# Fitting a nanobody to the loops of a DOMON-like protein

How does a binder grip a surface made mostly of loops? This site, on a DOMON-like domain-containing protein from Sphingomonadales, mixes proline and aromatic rings with exposed backbone and scattered charges. A nanobody must cover the nonpolar patches without stranding polar groups away from water.

Target sequence: MELIPHPAFPPRAIEEIDVEAALARGPSVLRWRVTGGSLAEMPAAPPVRTDGLWQTTCFELFVKLAGGAGYFEFNFAQSGAWAAYGLDGYRSGMAKVALDAPVIESLADGIRVSVDLGGLPAGAWQVGLSAVIEEADGTKSYWALAHGDGQPDFHAPASFALTL

Starting nanobody: DVQLVESGGGLVQAGGSLRLSCAASGFTVSSDNMYWGRQAPGKGREWVSGINGKTGLTAYASSVKGRFTISRDNAKNTLYLQMNNLKPEDTALYYCARIVFDPSLDEFLDYWGQGTQVTVSS

Backbone model:
């Protein structure tokens, strides 16, 4: 699946971001691959829960039950840091949710993530896949399956463009 | 006191050209990410073109790429959209917008002008 850069935040040299996802209510694997350009270097860090990861290069998964108002947000960094949140509605009621620490492999061109989503509710899922990218020169770009009609916003309903 | 005022719209025949202006006040056009959007009657808003304030990089919707050019004049604090080879499907209300990061909400917000009407007759 190809991600689309938000047109108000043009990339400097990144040409393409592809994501492969094997998602289940249980063990899941995701792979983001970034083609072109150079990512800003990220210091090594312990693989612990960390807030604010989207302020630099960060790969994101959103999961919503079809017909529901609430959803889950997962953030993965090349450093091994991660976050998991539940929301009651559009950007509302945000709280940390329990998640076994995902295994994040930093690759030359992105990341591979192994994560257990067995704690999420059963049903039909609508999924958002996105990336915040910071290039070596500091240029930031915002990539998603689909964007809404305004500013970058991965929480927008339009961004949940993959139905499982 | 932030304002965005669009002008330069009008009625034009297919194949013609228009240049839209967005006069900004209360902020500097070179400091923020800005874009042109449009809304046709009975349709949702659509992306047209964007410009990164810090880097000057530009992007275009596929439907306008090669026909439209976004630019700015920092001395006049004005954003422009040059529209060439206009088509009837370009008929819409065109608006400029400013994107601002709000650290208290930890999210981006956009602020729009009232827009200027462009009508392309066949």
């Amino acid at each position: 699946m190809e991600l689309i850069p938000h047109p108000a935040f043009p990339p400097r040299a990144i040409e393409e971001i592809d994501v492969e996802a094997a998602l289940a209510r249980g063990p899941s694997v995701l792979r983001w691959r970034v083609t072109g350009g150079s990512l800003a270097e990220m210091p090594a860090a312990p693989p612990v829960r960390t807030d604010g990861l989207w302020q630099t290069t960060c790969f994101e998964l959103f999961v919503k039950l079809a017909g529901g108002a609430g959803y889950f947000e997962f953030n993965f960094a090349q450093s091994g840091a991660w976050a998991a949140y539940g929301l009651d509605g559009y950007r509302s009621g945000m709280a940390k949710v329990a998640l076994d620490a995902p295994v994040i492999e930093s690759l030359a061109d992105g990341i591979r993530v192994s994560v257990d989503l067995g704690g999420l509710p059963a049903g039909a899922w609508q999924v958002g896949l996105s990336a915040v990218i910071e290039e070596a020169d500091g240029t930031k770009s915002y990539w998603a399956l689909a964007h809404g009609d305004g500013q970058p916003d991965f929480h927008a309903p339009a961004s949940f463009a993959l139905t499982l | 006191d932030v304002q965005l005022v669009e002008s330069g719209g009008g009625l034009v025949q297919a194949g013609g050209s228009l240049r839209l202006s967005c006069a900004a006040s209360g902020f500097t056009v070179s400091s923020d990410n800005m874009y042109w959007g449009r809304q046709a009657p009975g349709k949702g808003r659509e992306w047209v073109s964007g410009i990164n304030g810090k880097t000057g990089l530009t992007a275009y919707a596929s439907s306008v790429k090669g026909r439209f050019t976004i630019s700015r004049d920092n001395a006049k604090n004005t954003l422009y959209l040059q529209m060439n080879n206009l088509k009837p499907e370009d008929t819409a209300l065109y608006y400029c917008a400013r994107i601002v990061f709000d650290p208290s909400l930890d999210e981006f917000l956009d602020y729009w002008g009232q827009g200027t009407q462009v009508t392309v007759s066949s």

All structures and outcomes here are computed, not measured in an assay. Residues are numbered sequentially along each chain, not by an antibody scheme. Every mutation is in the binder, and each variant is compared with the best design so far, called the reference.

## 1. A59W

How is binding affected by A59W?

Prediction: Negatively. Ala59 in CDR2 rests against the target's Pro7 and Pro10. With tryptophan, the complex cannot be modelled reliably, perhaps because the indole is too bulky to fit beside these rigid rings.

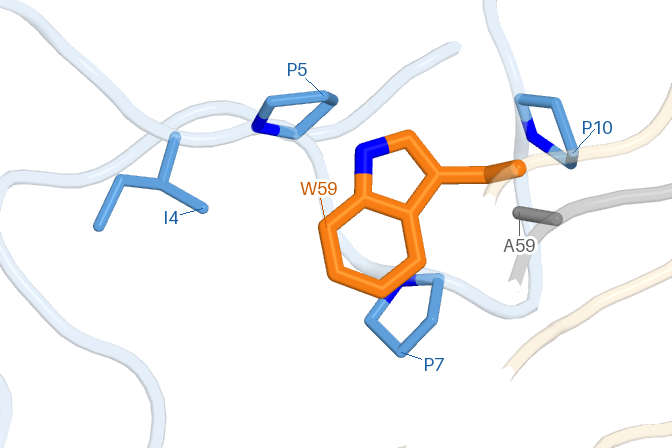
A59W, with the old side chain gray, the new one orange, and target residues Ile4, Pro5, Pro7 and Pro10 blue. These views use one predicted model apiece and draw its polar contacts as dashes; a bond that most other predictions lack is treated as absent in the text.

## 2. D110S

Is the D110S variant a stronger binder than the reference?

Prediction: Yes, stronger. Asp110 in CDR3 simply lies against the target's Gln151, whereas serine hydrogen-bonds with it through both backbone and side-chain groups. A small, neutral hydroxyl seems to suit this loop better than a carboxylate. D110S is carried forward.

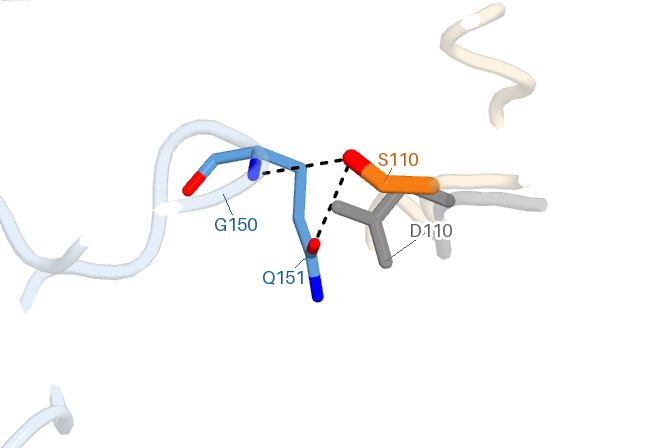
D110S beside target residues Gly150 and Gln151.

## 3. N52K

Would N52K make the nanobody bind any differently?

Prediction: Yes, far more weakly. Asn52 in CDR2 only grazes the target's Ala8 and Pro10, yet lysine leaves the binder's placement uncertain. Its length or positive charge may be responsible.

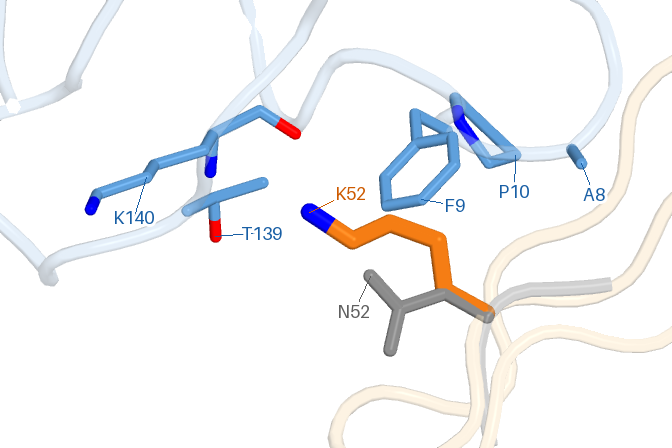
N52K overlaid on the reference pose, near target residues Ala8, Phe9, Pro10, Thr139 and Lys140.

## 4. N52D

What does N52D do to the interaction?

Prediction: It tightens it. Aspartate brushes the target's Phe9 as well as Ala8 and Pro10, but such faint contacts hardly explain the gain. Taken with the lysine result, it suggests a preference for a short, negatively charged side chain. N52D joins the reference.

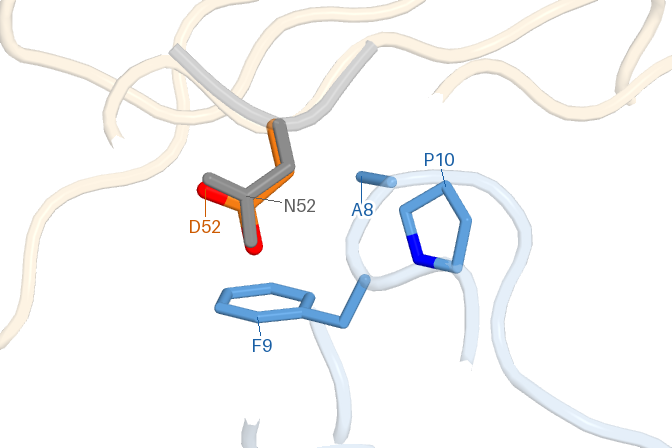
N52D beside target residues Ala8, Phe9 and Pro10.

## 5. T58M

True or false: the T58M variant binds less tightly than the reference?

Prediction: False; binding is roughly equal. Threonine and methionine at this CDR2 position both just skim the target's Pro10, so the longer chain apparently finds nothing more to hold. Thr58 stays.

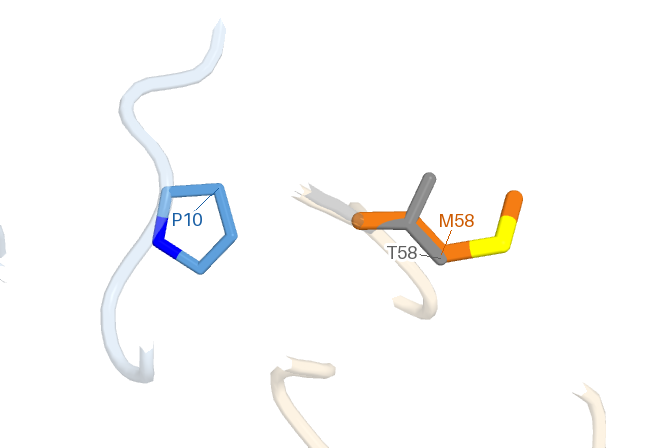
T58M beside target residue Pro10.

## 6. S110F

Is there any binding benefit from S110F?

Prediction: None; it is a major liability. Phenylalanine lacks the hydroxyl that serine offers the target's Gln151, and no dependable bound arrangement emerges. The ring may also crowd the loop.

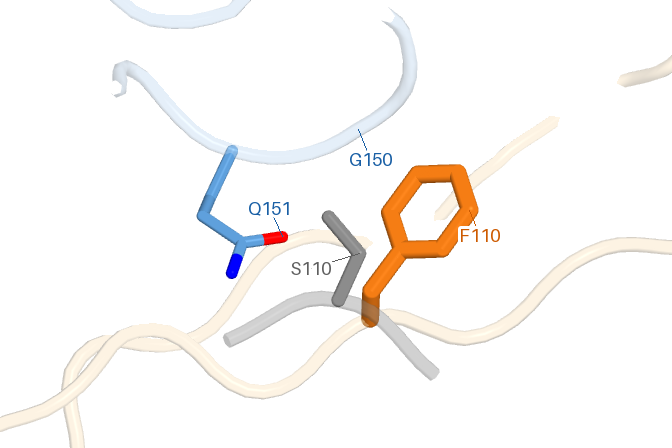
S110F beside target residues Gly150 and Gln151.

## 7. A59I and E107D

How is binding affected by A59I together with E107D?

Prediction: Positively. Ile59 keeps alanine's contacts with the target's Pro7 and Pro10 and also reaches Pro5, plausibly covering more nonpolar surface without tryptophan's bulk. In CDR3, the shorter Asp107 gives up glutamate's salt bridge to the target's Arg91 and scarcely reaches it.

Elsewhere, the binder's Tyr35 trades contact with the target's Ala8 for His6, and its hydrogen bond moves from the backbone of Asp149 to that of Gly150. The binder's Ile99 gains the target's Ala8 and loses Pro152. Neither mutation can be credited alone, and both are carried forward.

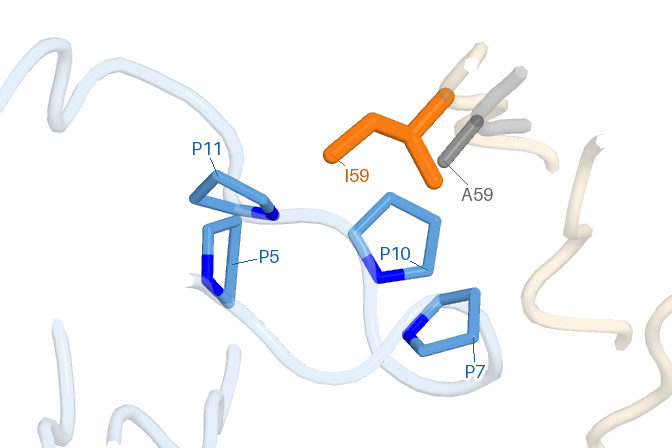
A59I beside target residues Pro5, Pro7, Pro10 and Pro11.

## 8. N33I and S110E

Is the variant with N33I and S110E a stronger binder than the reference?

Prediction: No, much weaker. Asn33 in CDR1 sits against the target's Ala8 and Phe9 and hydrogen-bonds to the Ala8 backbone, a bond that isoleucine's side chain cannot make. Glutamate returns negative charge to where Ser110 meets the target's Gly150 and Gln151. The variant has no trustworthy pose, and either mutation could be responsible.

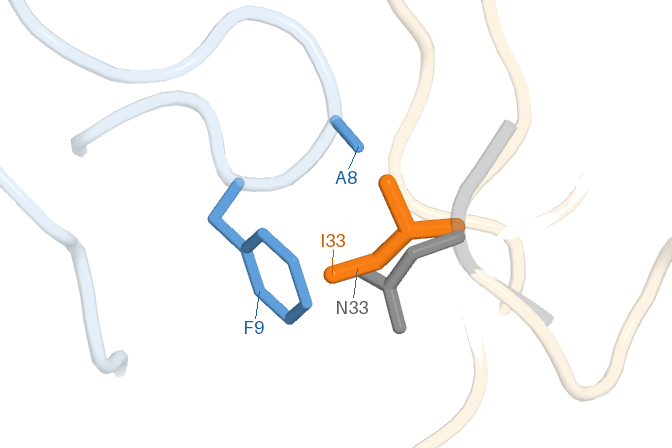
N33I overlaid on the reference pose, near target residues Ala8 and Phe9.

## 9. S110R

Would S110R make the nanobody bind any differently?

Prediction: Yes, far more weakly. Serine nestles against the target's Gly150 and bonds to Gln151, while the arginine variant cannot be placed with confidence. Arginine is a good hydrogen-bond donor, so its size or charge is the likelier obstacle.

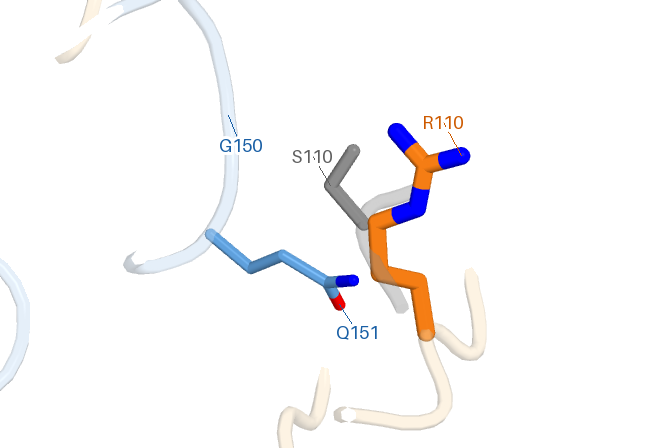
S110R beside target residues Gly150 and Gln151.

## 10. N33V and T55H

What do N33V and T55H together do to the interaction?

Prediction: They loosen it greatly, leaving the bound geometry unresolved. Valine cannot reproduce asparagine's hydrogen bond to the target's Ala8 backbone, while Thr55 in CDR2 has only glancing contact with the target's Arg12 and Thr139. Suspicion falls on losing Asn33, but no variant isolates that change.

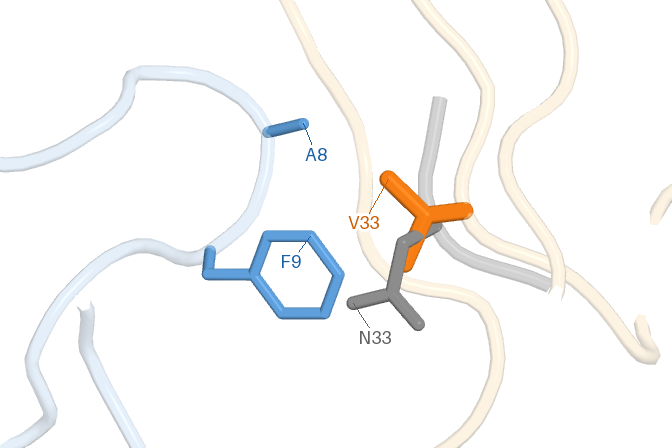
N33V beside target residues Ala8 and Phe9.

## 11. Y35L and S110G

True or false: the variant with Y35L and S110G binds less tightly than the reference?

Prediction: True, much less tightly. Tyr35 in CDR1 spans the target's His6, Pro7 and Gly150, bonding to the Gly150 backbone; leucine lies against Ala8 instead. Gly110 loses serine's hydrogen bond and hardly meets the target's Gln151. The binder's Leu57 and Ile99 also part from the target's Pro10 and Gly150, respectively. Both mutations may contribute.

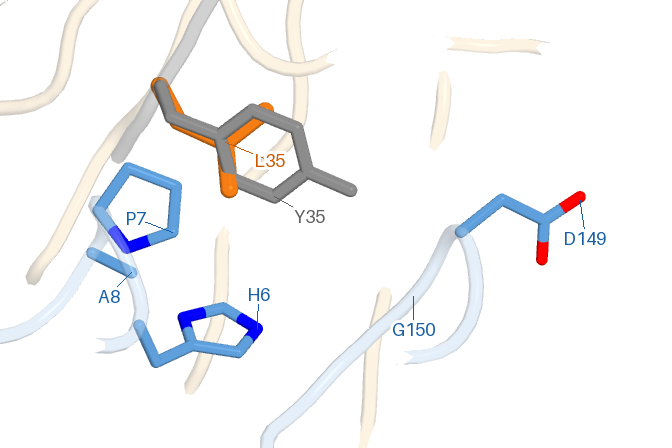
Y35L among target residues His6, Pro7, Ala8, Asp149 and Gly150.

## 12. Y35A

Is there any binding benefit from Y35A?

Prediction: None; it is a severe liability. Alanine gives up tyrosine's contacts for a faint touch on the target's Ala8. The binder's Ile99 and Ser110 lose the target's Gly150, and framework Trp112 loses the target's Asp149. New contacts from framework Trp47 to the target's His6, Asp149 and Gly150 do not compensate. Tyrosine's reach across two target loops therefore appears important in itself.

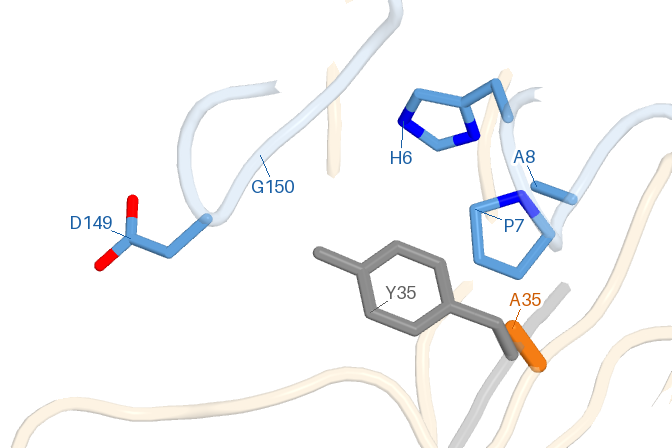
Y35A among target residues His6, Pro7, Ala8, Asp149 and Gly150.

## 13. S110N

How is binding affected by S110N?

Prediction: Very negatively. Although polar, asparagine loses the hydrogen bond and only skims the target's Gly150 and Gln151. The binder's Tyr35 also loses its hold on the target's His6, Pro7 and Gly150 backbone, while Phe101 in CDR3 gains contact with the target's Trp54. Even a modestly larger side chain seems to unsettle the surrounding interface.

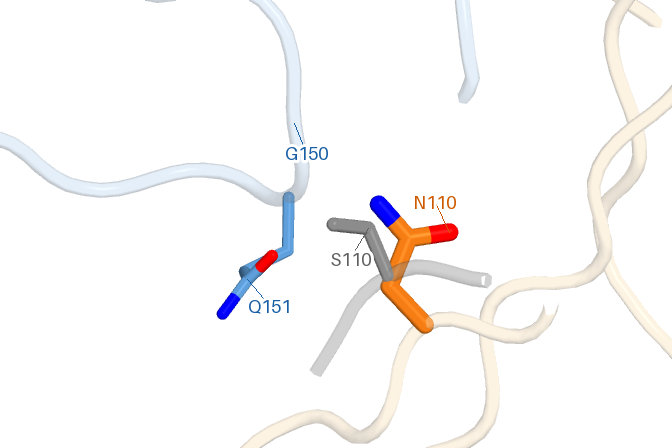
S110N beside target residues Gly150 and Gln151.

## 14. F108S

Is the F108S variant a stronger binder than the reference?

Prediction: No, far weaker. Phe108 in CDR3 lies among the target's Phe9, Tyr142, Gln151 and Pro152, a ring-rich patch suited to an aromatic partner. Serine yields no convincing complex, probably because it is too small and polar to cover that surface.

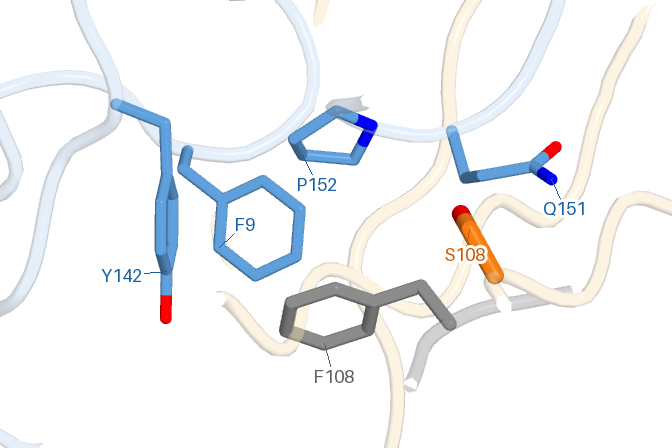
F108S overlaid on the reference pose, among target residues Phe9, Tyr142, Gln151 and Pro152.

## 15. S110T

Would S110T make the nanobody bind any differently?

Prediction: No, essentially no differently. Threonine preserves the contact with the target's Gly150 and the hydrogen bond to Gln151, and also bonds to the Gln151 backbone. The binder's Ile99 exchanges the target's Gly150 for Pro152. Keeping a compact hydroxyl side chain likely explains the tolerance, but with no clear gain, Ser110 stays.

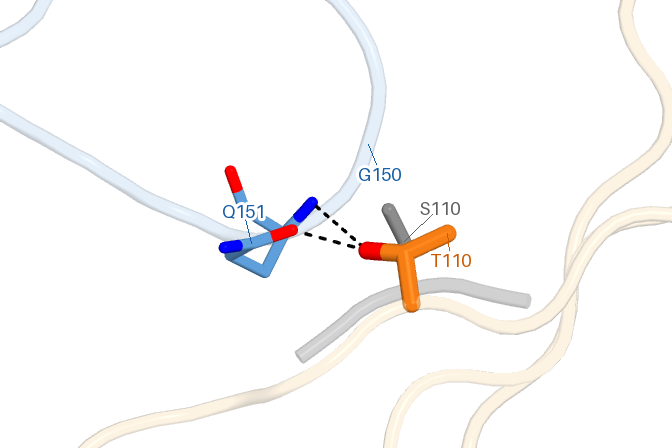
S110T beside target residues Gly150 and Gln151.

## 16. I99D

What does I99D do to the interaction?

Prediction: It loosens it sharply. Ile99 in CDR3 bridges Ala8 and Phe9 on one target loop and Gly150 and Gln151 on the other. Aspartate gives no reliable pose, plausibly because burying a charge there is costly.

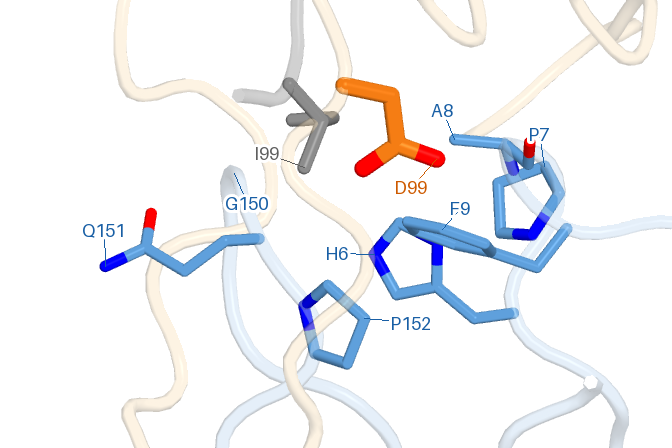
I99D overlaid on the reference pose, near target residues including Ala8, Phe9, Gly150 and Gln151.

## What this target wants

The best design carries N52D, A59I, E107D and D110S. It is predicted to bind far better than the starting nanobody, with a confidently modelled interface.

Final sequence: DVQLVESGGGLVQAGGSLRLSCAASGFTVSSDNMYWGRQAPGKGREWVSGIDGKTGLTIYASSVKGRFTISRDNAKNTLYLQMNNLKPEDTALYYCARIVFDPSLDDFLSYWGQGTQVTVSS

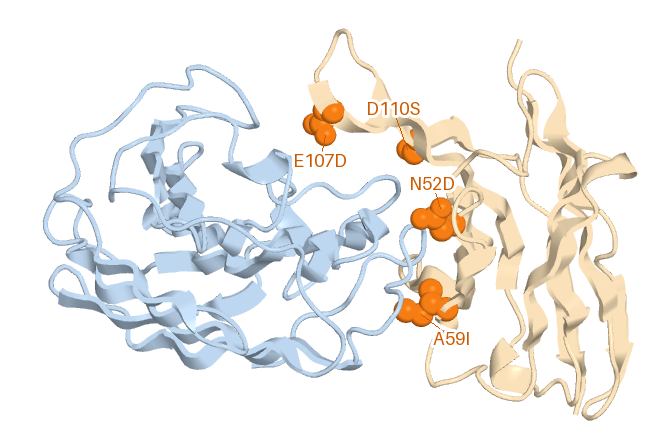
The final complex, with the target pale blue, the binder pale orange and the mutated side chains as orange spheres.

The predictions favor a binder that holds two target loops together, one around Pro7 and Phe9 and the other around Gly150 and Gln151. On the binder, that means tyrosine's ring and hydroxyl at 35, a nonpolar side chain such as isoleucine at 99, and an aromatic ring at 108. Position 110 prefers the small hydroxyl side chains of serine or threonine, and 52 prefers aspartate. Isoleucine at 59, against the target's prolines, and asparagine at 33, bonded to its backbone, also look favorable, though the evidence comes from paired mutations. The salt bridge from binder position 107 appears dispensable, at least alongside A59I.

The predictions argue against shrinking the binder's Tyr35 or Phe108, and against aspartate at 99, lysine at 52, tryptophan at 59, or side chains larger than threonine at 110.